# Reshaping an antibody against YtrA

The surface this antibody covers on YtrA, an HTH-type transcriptional repressor, is a mix of greasy and charged. Methionines and other nonpolar side chains cluster near the N-terminus, a neighbouring loop presents aspartate beside lysine, and nearby strands carry glutamate, leucine, arginine and tyrosine.

The target sequence: MIQIDPRSSTPIYEQIIQQMKELCLKGIMKPGDKLPSVRELATIIIANPNTVSKAYKELEREGIIETLRGRGTYISENAKTTLVEGKMTMIKEQLKQLIIDAHYAGVELEKLHEWIKEISADVKGGKKND

The starting antibody Fv: VH: QVQLQESGPGLVKPSETLSLTCTVSGFSVSFNDWHWVRQAPGKGLEWLGVIGAGGSTNYNTPFTSRLTISVDTSKNQFSLKLSSVTAADTAVYYCARERYGGQLHWGQGTLVTVSS VL: EIVLTQSPDFQSVTPKEKVTITCRASQSIDNDLHWYQQKPDQSPKLLIKHASTLASGIPSRFSGSGSGTDFTLTINSLEAEDAATYYCQQLENGLITFGQGTKLEIK

Backbone model:
Amino acid sequence: MIQIDPRSSTPIYEQIIQQMKELCLKGIMKPGDKLPSVRELATIIIANPNTVSKAYKELEREGIIETLRGRGTYISENAKTTLVEGKMTMIKEQLKQLIIDAHYAGVELEKLHEWIKEISADVKGGKKND
Amino acid sequence: QVQLQESGPGLVKPSETLSLTCTVSGFSVSFNDWHWVRQAPGKGLEWLGVIGAGGSTNYNTPFTSRLTISVDTSKNQFSLKLSSVTAADTAVYYCARERYGGQLHWGQGTLVTVSS
Amino acid sequence: EIVLTQSPDFQSVTPKEKVTITCRASQSIDNDLHWYQQKPDQSPKLLIKHASTLASGIPSRFSGSGSGTDFTLTINSLEAEDAATYYCQQLENGLITFGQGTKLEIK
């Protein structure tokens, strides 16, 4: 489920966060699914419990997981909606930067629309899984 | 969709060990809390125990001396062993997956009869 | 060590009537009380989660209310298919308890 790469430039707690988000986006982890405790996950992935705790606190602040006293930690009902909205925001920011770069390069908006249409057709015609 | 399927012998002799397996599909058995519950004929539901991620267990008090719950990650299964059975252990046995707030997602159940 | 006590143990009811089943917890469990319906020879089926949230695919004639120690399951217009045994359930500190069950029969 979660595998830590200690050679990555990404901190271990961030790797946990990103992999948990990906499991939710892929539908592998769904709203109401129970997560391992901090200690259980730390044992499974061979990591410091404090690192796992930091990752869980961040996921909880973002509304991806929810801890119920005396019951455990779970995927939040709104996790997928929150993650999809965040991804949409990221896509919009990337598009903004692309438009700025295109304007600097002398590419007009009509040309960008042509490229979007062409690229969209290529993606639909060439790939099932995007 | 996560699916739970109980399997094992339907008949067990008194004083022997009752052994059941729950096969989990659609989710990793190593990543959740998994329960066993039973129901004697005409009776209510009785919680037996739980095995969590990392293999930790908690058993209902009357069963602590006779009950073992274990996990086999290579087969994606968790199992129940109940030793020294008597006719009082005749029941439908359910495996269940714990969900948000402690709600349960149930398997189909399997009848185990303890008889000579 | 939370005990759940249901009332009544048994009820015989006429179709289309309103049915009320109660579950009382020996100490507060906030809203983490779940209701199950069990028909003969079937596994329990989730009806209500977290005291009042209807489970997916459950008819709107079922409803739940309560928090703390006193909880109620209501069937507003009983149908013949609702003849079953109903259980409440909670989990605290990894320990599960069930109510003793309420059997509904159709007159």

Every structure and binding change here comes from a computational model judging predicted interfaces, with nothing measured. Antibody residues are labelled heavy or light and numbered sequentially along each chain. Each mutant is built on the best design so far, the template, and replaces it only if predicted to bind better.

## Heavy D33W

Heavy Asp33, in CDR-H1, forms a salt bridge with target Lys34 but sits near the like-charged target Glu40. Swapping in tryptophan leaves the predicted hold looser than the template's. The mutant cannot be placed reliably, though losing the salt bridge is a likely cost.

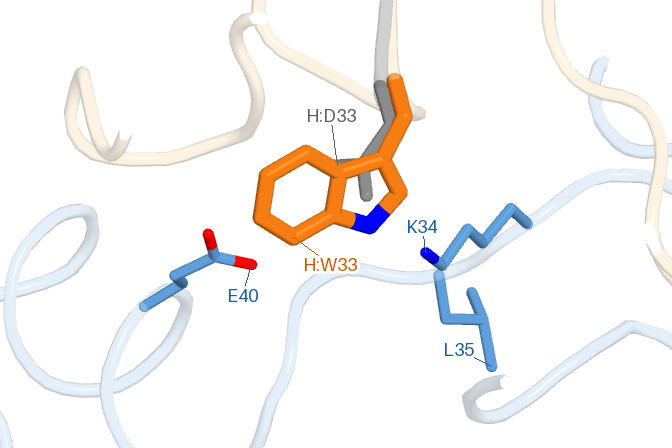
Heavy D33W laid onto the template's pose, with the old side chain gray, the new one orange, and target Lys34, Leu35 and Glu40 blue. Only one of the repeated predictions is pictured each time, with dashes for its possible hydrogen bonds; the text goes by what most predictions agree on, which may be fewer bonds.

## Heavy D33K

Lysine reverses the charge of the same aspartate, next to target Lys34 and Glu40. What happens to predicted binding is that it goes down. No dependable structure emerges, but any attraction to Glu40 apparently fails to repay the lost pairing with Lys34.

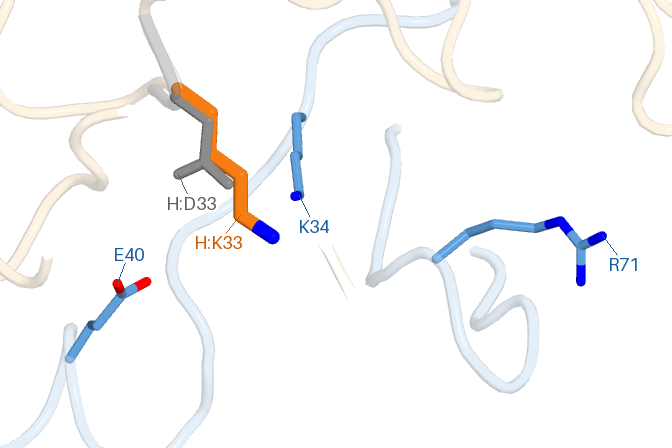
Heavy D33K laid onto the template's pose, near target Lys34, Glu40 and Arg71.

## Heavy S30P

Heavy Ser30 only grazes target Ile44. With proline in place, the target is predicted to be engaged less well than by the template. The pose is uncertain, and so faint a contact explains little; proline may restrict the shape of CDR-H1.

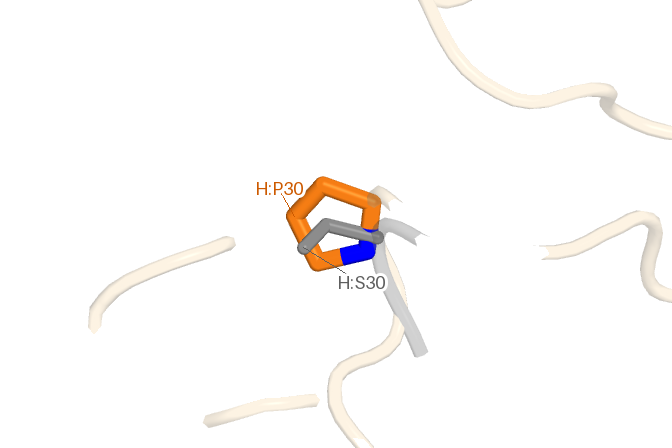
Heavy S30P, with no target residue close enough to draw.

## Heavy D33F

If you put phenylalanine in place of heavy Asp33, the partner of target Lys34, modelled binding goes down. The geometry is again unresolved. Every substitution tried here removes the negative charge, which suggests that the salt bridge is worth the proximity to target Glu40.

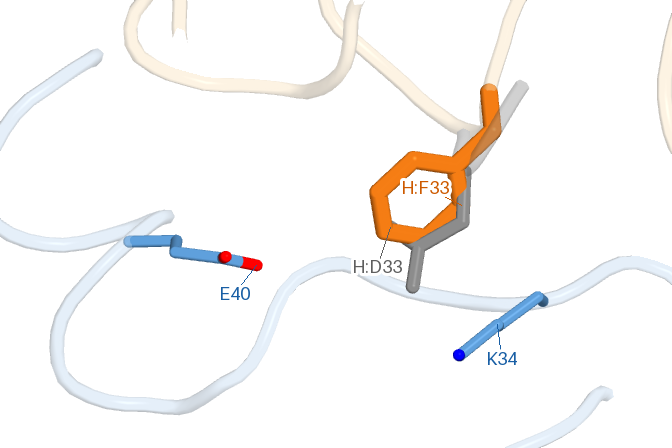
Heavy D33F beside target Lys34 and Glu40.

## Heavy Y100R

Heavy Tyr100, in CDR-H3, lies against target Gly32, Glu66, Leu68 and Tyr74, hydrogen bonding to Glu66 and, backbone to backbone, to Gly32. Arginine leaves the predicted hold tighter, and this mutant becomes the template.

The backbone bond and the packing against target Gly32, Leu68 and Tyr74 survive, while the link to Glu66 becomes a salt bridge. That charge pairing probably outweighs a hydrogen bond lost between heavy Ser56 and target Glu40.

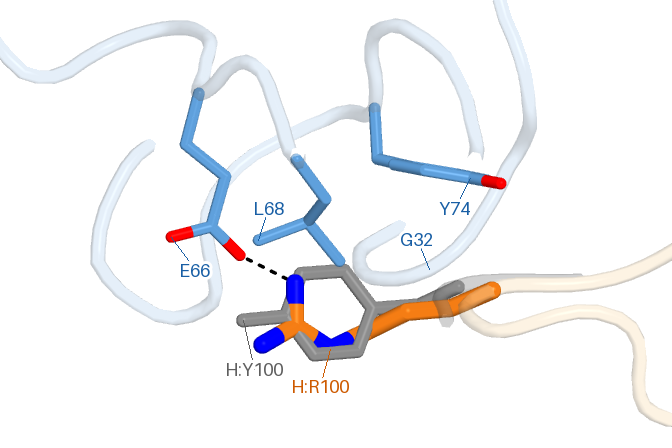
Heavy Y100R among target Gly32, Glu66, Leu68 and Tyr74.

## Heavy F31Q

Heavy Phe31, in CDR-H1, nestles among target Met1, Ile2, Met29, Pro36 and Leu41. What happens with glutamine is that predicted binding falls sharply. There is no trustworthy pose, but a polar amide is presumably a poor substitute for a ring in such greasy surroundings.

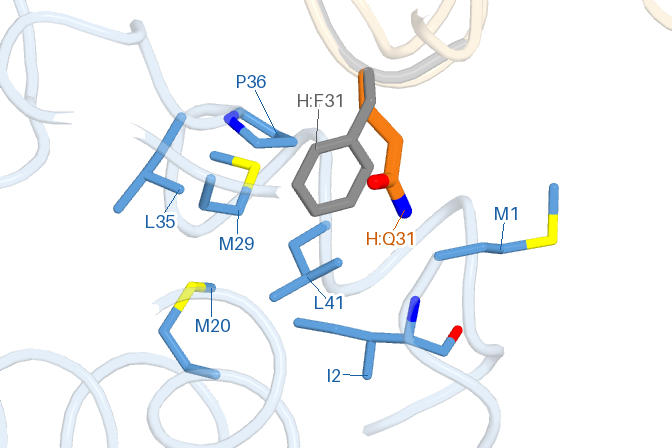
Heavy F31Q amid target residues including Met1, Ile2, Met29, Pro36 and Leu41.

## Heavy A53H

Heavy Ala53, in CDR-H2, rests on target Pro36 and Glu40. With histidine there, the modelled engagement is worse than the template's.

Histidine adds contact with target Lys34 and Leu35, and heavy Ser56 regains its bond to target Glu40. However, heavy Phe27 loses target Met1 and heavy Phe31 loses target Leu41, so the extra bulk may unsettle the hydrophobic packing nearby.

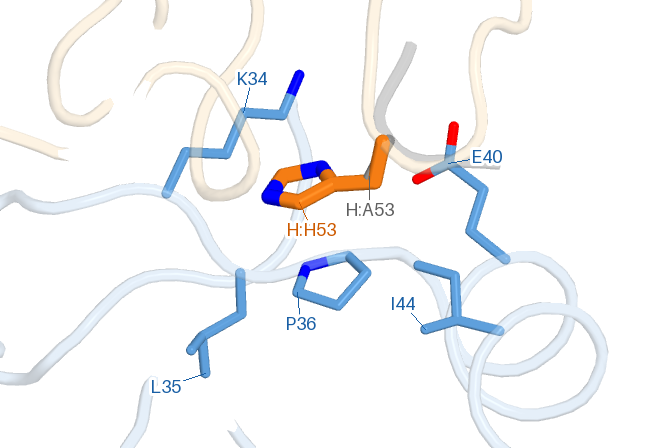
Heavy A53H with target Lys34, Leu35, Pro36, Glu40 and Ile44.

## Heavy N32D

Heavy Asn32 makes only glancing contact with target Lys34. If you change it to aspartate, expected binding drops steeply. Without a reliable structure the cause stays open, though repulsion from target Asp33 is one possibility.

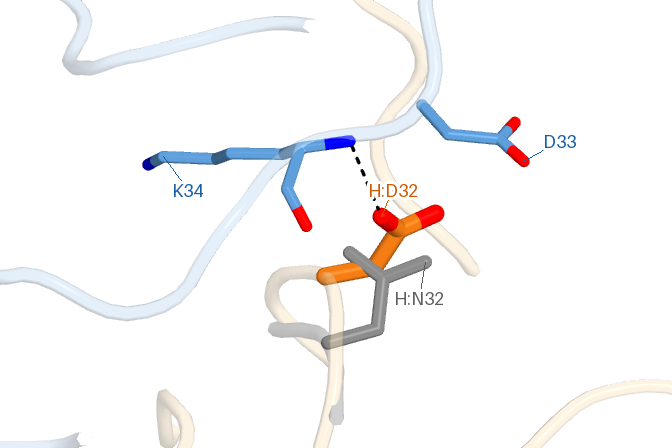
Heavy N32D near target Asp33 and Lys34.

## Heavy G54K

Heavy Gly54 just brushes target Glu40 and Ile44. Lysine leaves the computed hold far looser than the template's. The model settles on no clear arrangement; perhaps CDR-H2 needs glycine's small size or backbone freedom here.

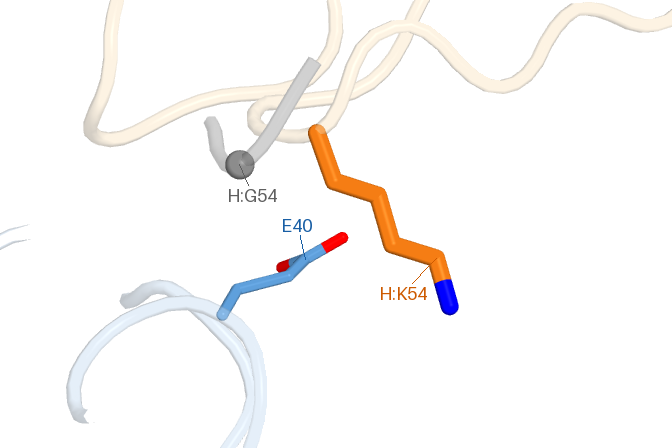
Heavy G54K beside target Glu40.

## Heavy R100Q

Heavy Arg100 pairs with target Glu66 and lies along target Gly32, Leu68 and Tyr74. The predicted effect of glutamine is that binding goes far down. Its placement is uncertain, but a shorter, neutral side chain forfeits the salt bridge and probably some packing.

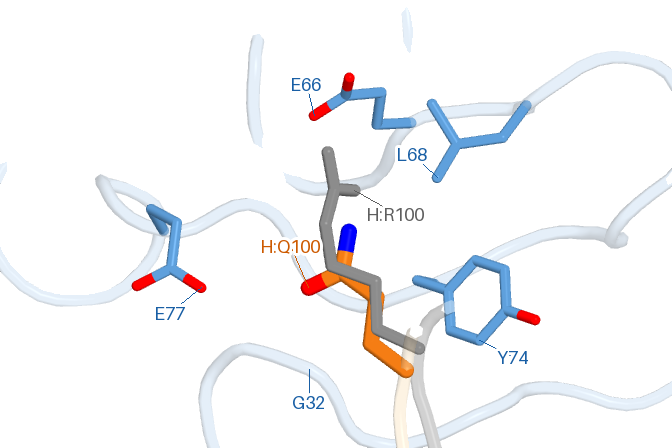
Heavy R100Q with target Gly32, Glu66, Leu68, Tyr74 and Glu77.

## Heavy F31W

Tryptophan replaces heavy Phe31 in its nest of target Met1, Ile2, Met29, Pro36 and Leu41. With it in place, the target is predicted to be engaged better, and the mutation joins heavy Y100R in the template.

The larger ring keeps those neighbours and also reaches target Met20 and Leu23, likely filling the hydrophobic patch more fully. Elsewhere, heavy Arg99 gains packing against target Gly32, while heavy Phe27 and Ser28 let go of target Met1.

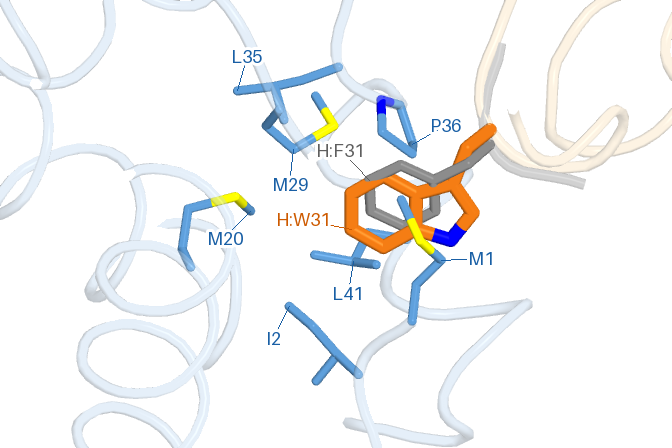
Heavy F31W amid target residues including Met1, Ile2, Met20, Met29, Pro36 and Leu41.

## Heavy R100Y

If you return heavy Arg100, the salt-bridge partner of target Glu66, to tyrosine, predicted binding goes down. Tyrosine packs in the same spot and hydrogen bonds to Glu66, but the backbone bond to target Gly32 disappears, as does one from light Ile29 to target Arg71. The charge pair again seems to give arginine the edge.

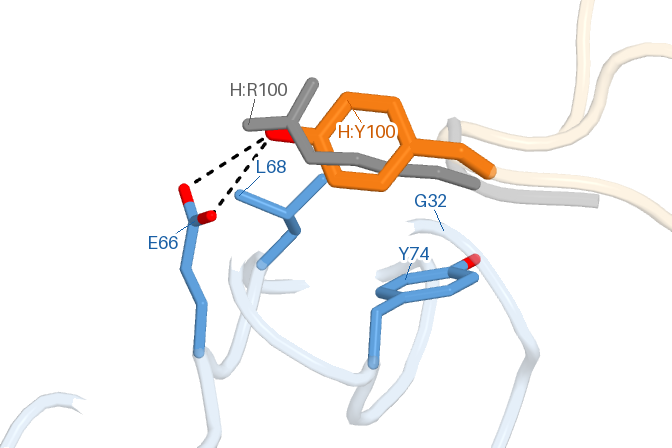
Heavy R100Y among target Gly32, Glu66, Leu68 and Tyr74.

## Light I29Q

Light Ile29, in CDR-L1, hydrogen bonds through its backbone to target Arg71. Glutamine leaves the predicted hold about as it was, so the template stays. The side chain adds its own hydrogen bond to Arg71, which may merely replace bonds to water.

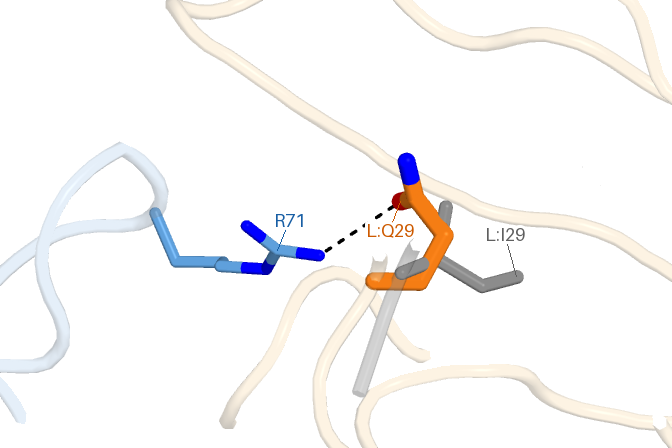
Light I29Q beside target Arg71.

## Light N93I

Light Asn93, in CDR-L3, shares a backbone-to-backbone hydrogen bond with target Gly70. What happens with isoleucine is that computed binding plunges.

That bond vanishes, and isoleucine only skims target Arg71. Among other shifts, light Ile29 loses its bond to Arg71 and heavy Glu98 its packing against target Lys34. The branched side chain may distort the loop, showing how even a backbone contact can depend on sequence.

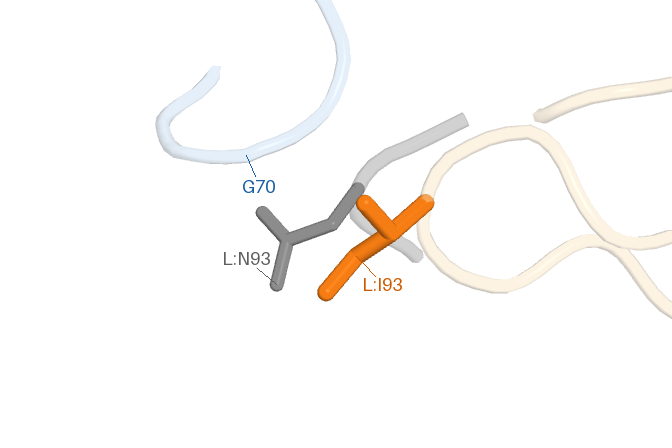
Light N93I next to target Gly70.

## Heavy R100L

Leucine takes over from heavy Arg100, which spans target Gly32, Glu66, Leu68 and Tyr74. With it in place, modelled engagement is far worse than the template's. No firm pose results, but leucine offers Glu66 no polar partner and, like glutamine, probably lacks the reach of arginine or tyrosine.

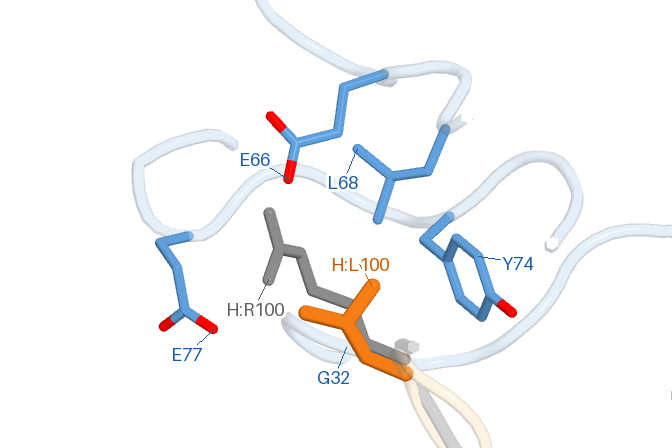
Heavy R100L with target Gly32, Glu66, Leu68, Tyr74 and Glu77.

## Heavy G52K

Heavy Gly52, in CDR-H2, has scant contact with target Glu40. If you make it lysine, predicted binding stays roughly put, and the template is unchanged.

The new charge lies near the like-charged target Lys34. Heavy Phe27 and Ser28 regain target Met1 and heavy Trp31 reaches target Ile44, while heavy Arg99 and light Leu91 lose packing. These changes plausibly cancel.

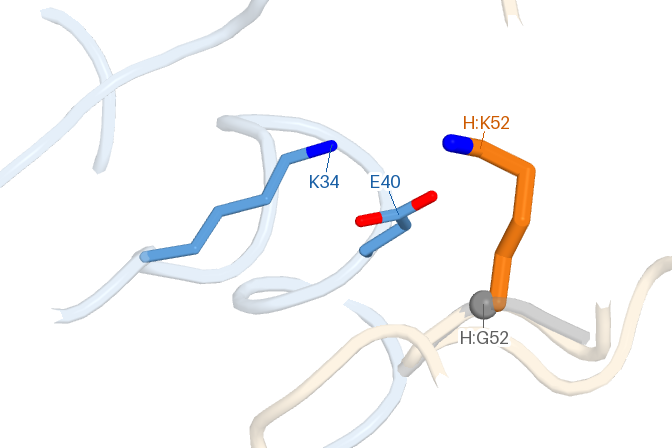
Heavy G52K near target Lys34 and Glu40.

## Light D32Y

Light Asp32, in CDR-L1, leans on target Arg71 and forms a salt bridge with it. Tyrosine leaves the predicted hold tighter and is carried forward.

The ring lies against both target Leu68 and Arg71, and light Glu92 gains packing against Arg71 too. This broader contact seems to outweigh losing the salt bridge and the backbone bond from light Ile29.

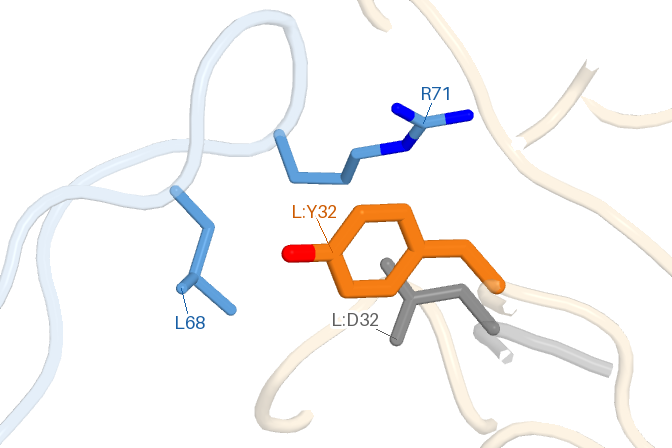
Light D32Y beside target Leu68 and Arg71.

## Heavy F31W + heavy Y100R + light D32Y

This combination is the best design overall, predicted to bind far better than the start and with a confidently modelled interface.

Its sequence: VH: QVQLQESGPGLVKPSETLSLTCTVSGFSVSWNDWHWVRQAPGKGLEWLGVIGAGGSTNYNTPFTSRLTISVDTSKNQFSLKLSSVTAADTAVYYCARERRGGQLHWGQGTLVTVSS VL: EIVLTQSPDFQSVTPKEKVTITCRASQSIDNYLHWYQQKPDQSPKLLIKHASTLASGIPSRFSGSGSGTDFTLTINSLEAEDAATYYCQQLENGLITFGQGTKLEIK

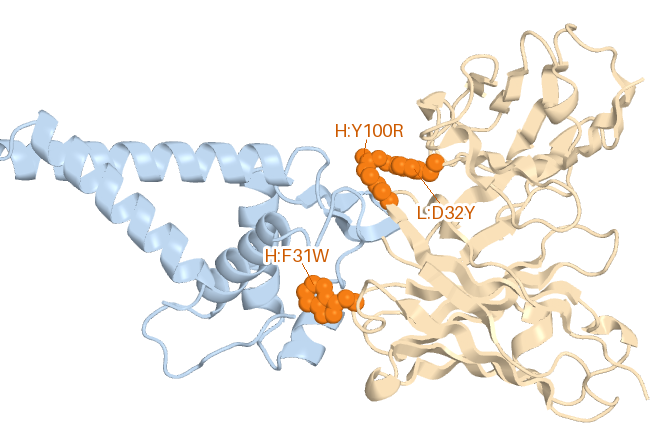
The whole final complex, with the target pale blue, the antibody pale orange and the side chains that differ from the start as orange spheres.

## What YtrA wants from a binder

The predictions favor a large aromatic at heavy 31, ideally tryptophan, to fill the patch around target Met1, Ile2, Met20, Met29, Pro36 and Leu41. At heavy 100 they favor arginine, which can both pair with target Glu66 and lie along target Leu68 and Tyr74. At light 32, a tyrosine covering target Leu68 and Arg71 is preferred to a salt-bridging aspartate.

Charge matching holds the middle of the modelled interface: heavy Asp33 and Glu98 meet target Lys34, while heavy Arg97 and Arg99 meet target Asp33. Of these, only heavy Asp33 is varied, and neither aromatics nor lysine can stand in for it. Light Asn93 is also worth keeping, apparently for its backbone bond to target Gly70.

The predictions disfavor glutamine at heavy 31, shorter neutral side chains at heavy 100, proline at heavy 30 and aspartate at heavy 32. Heavy 53 and 54 seem best left small. Glutamine at light 29 and lysine at heavy 52 are tolerated, but bring no expected gain.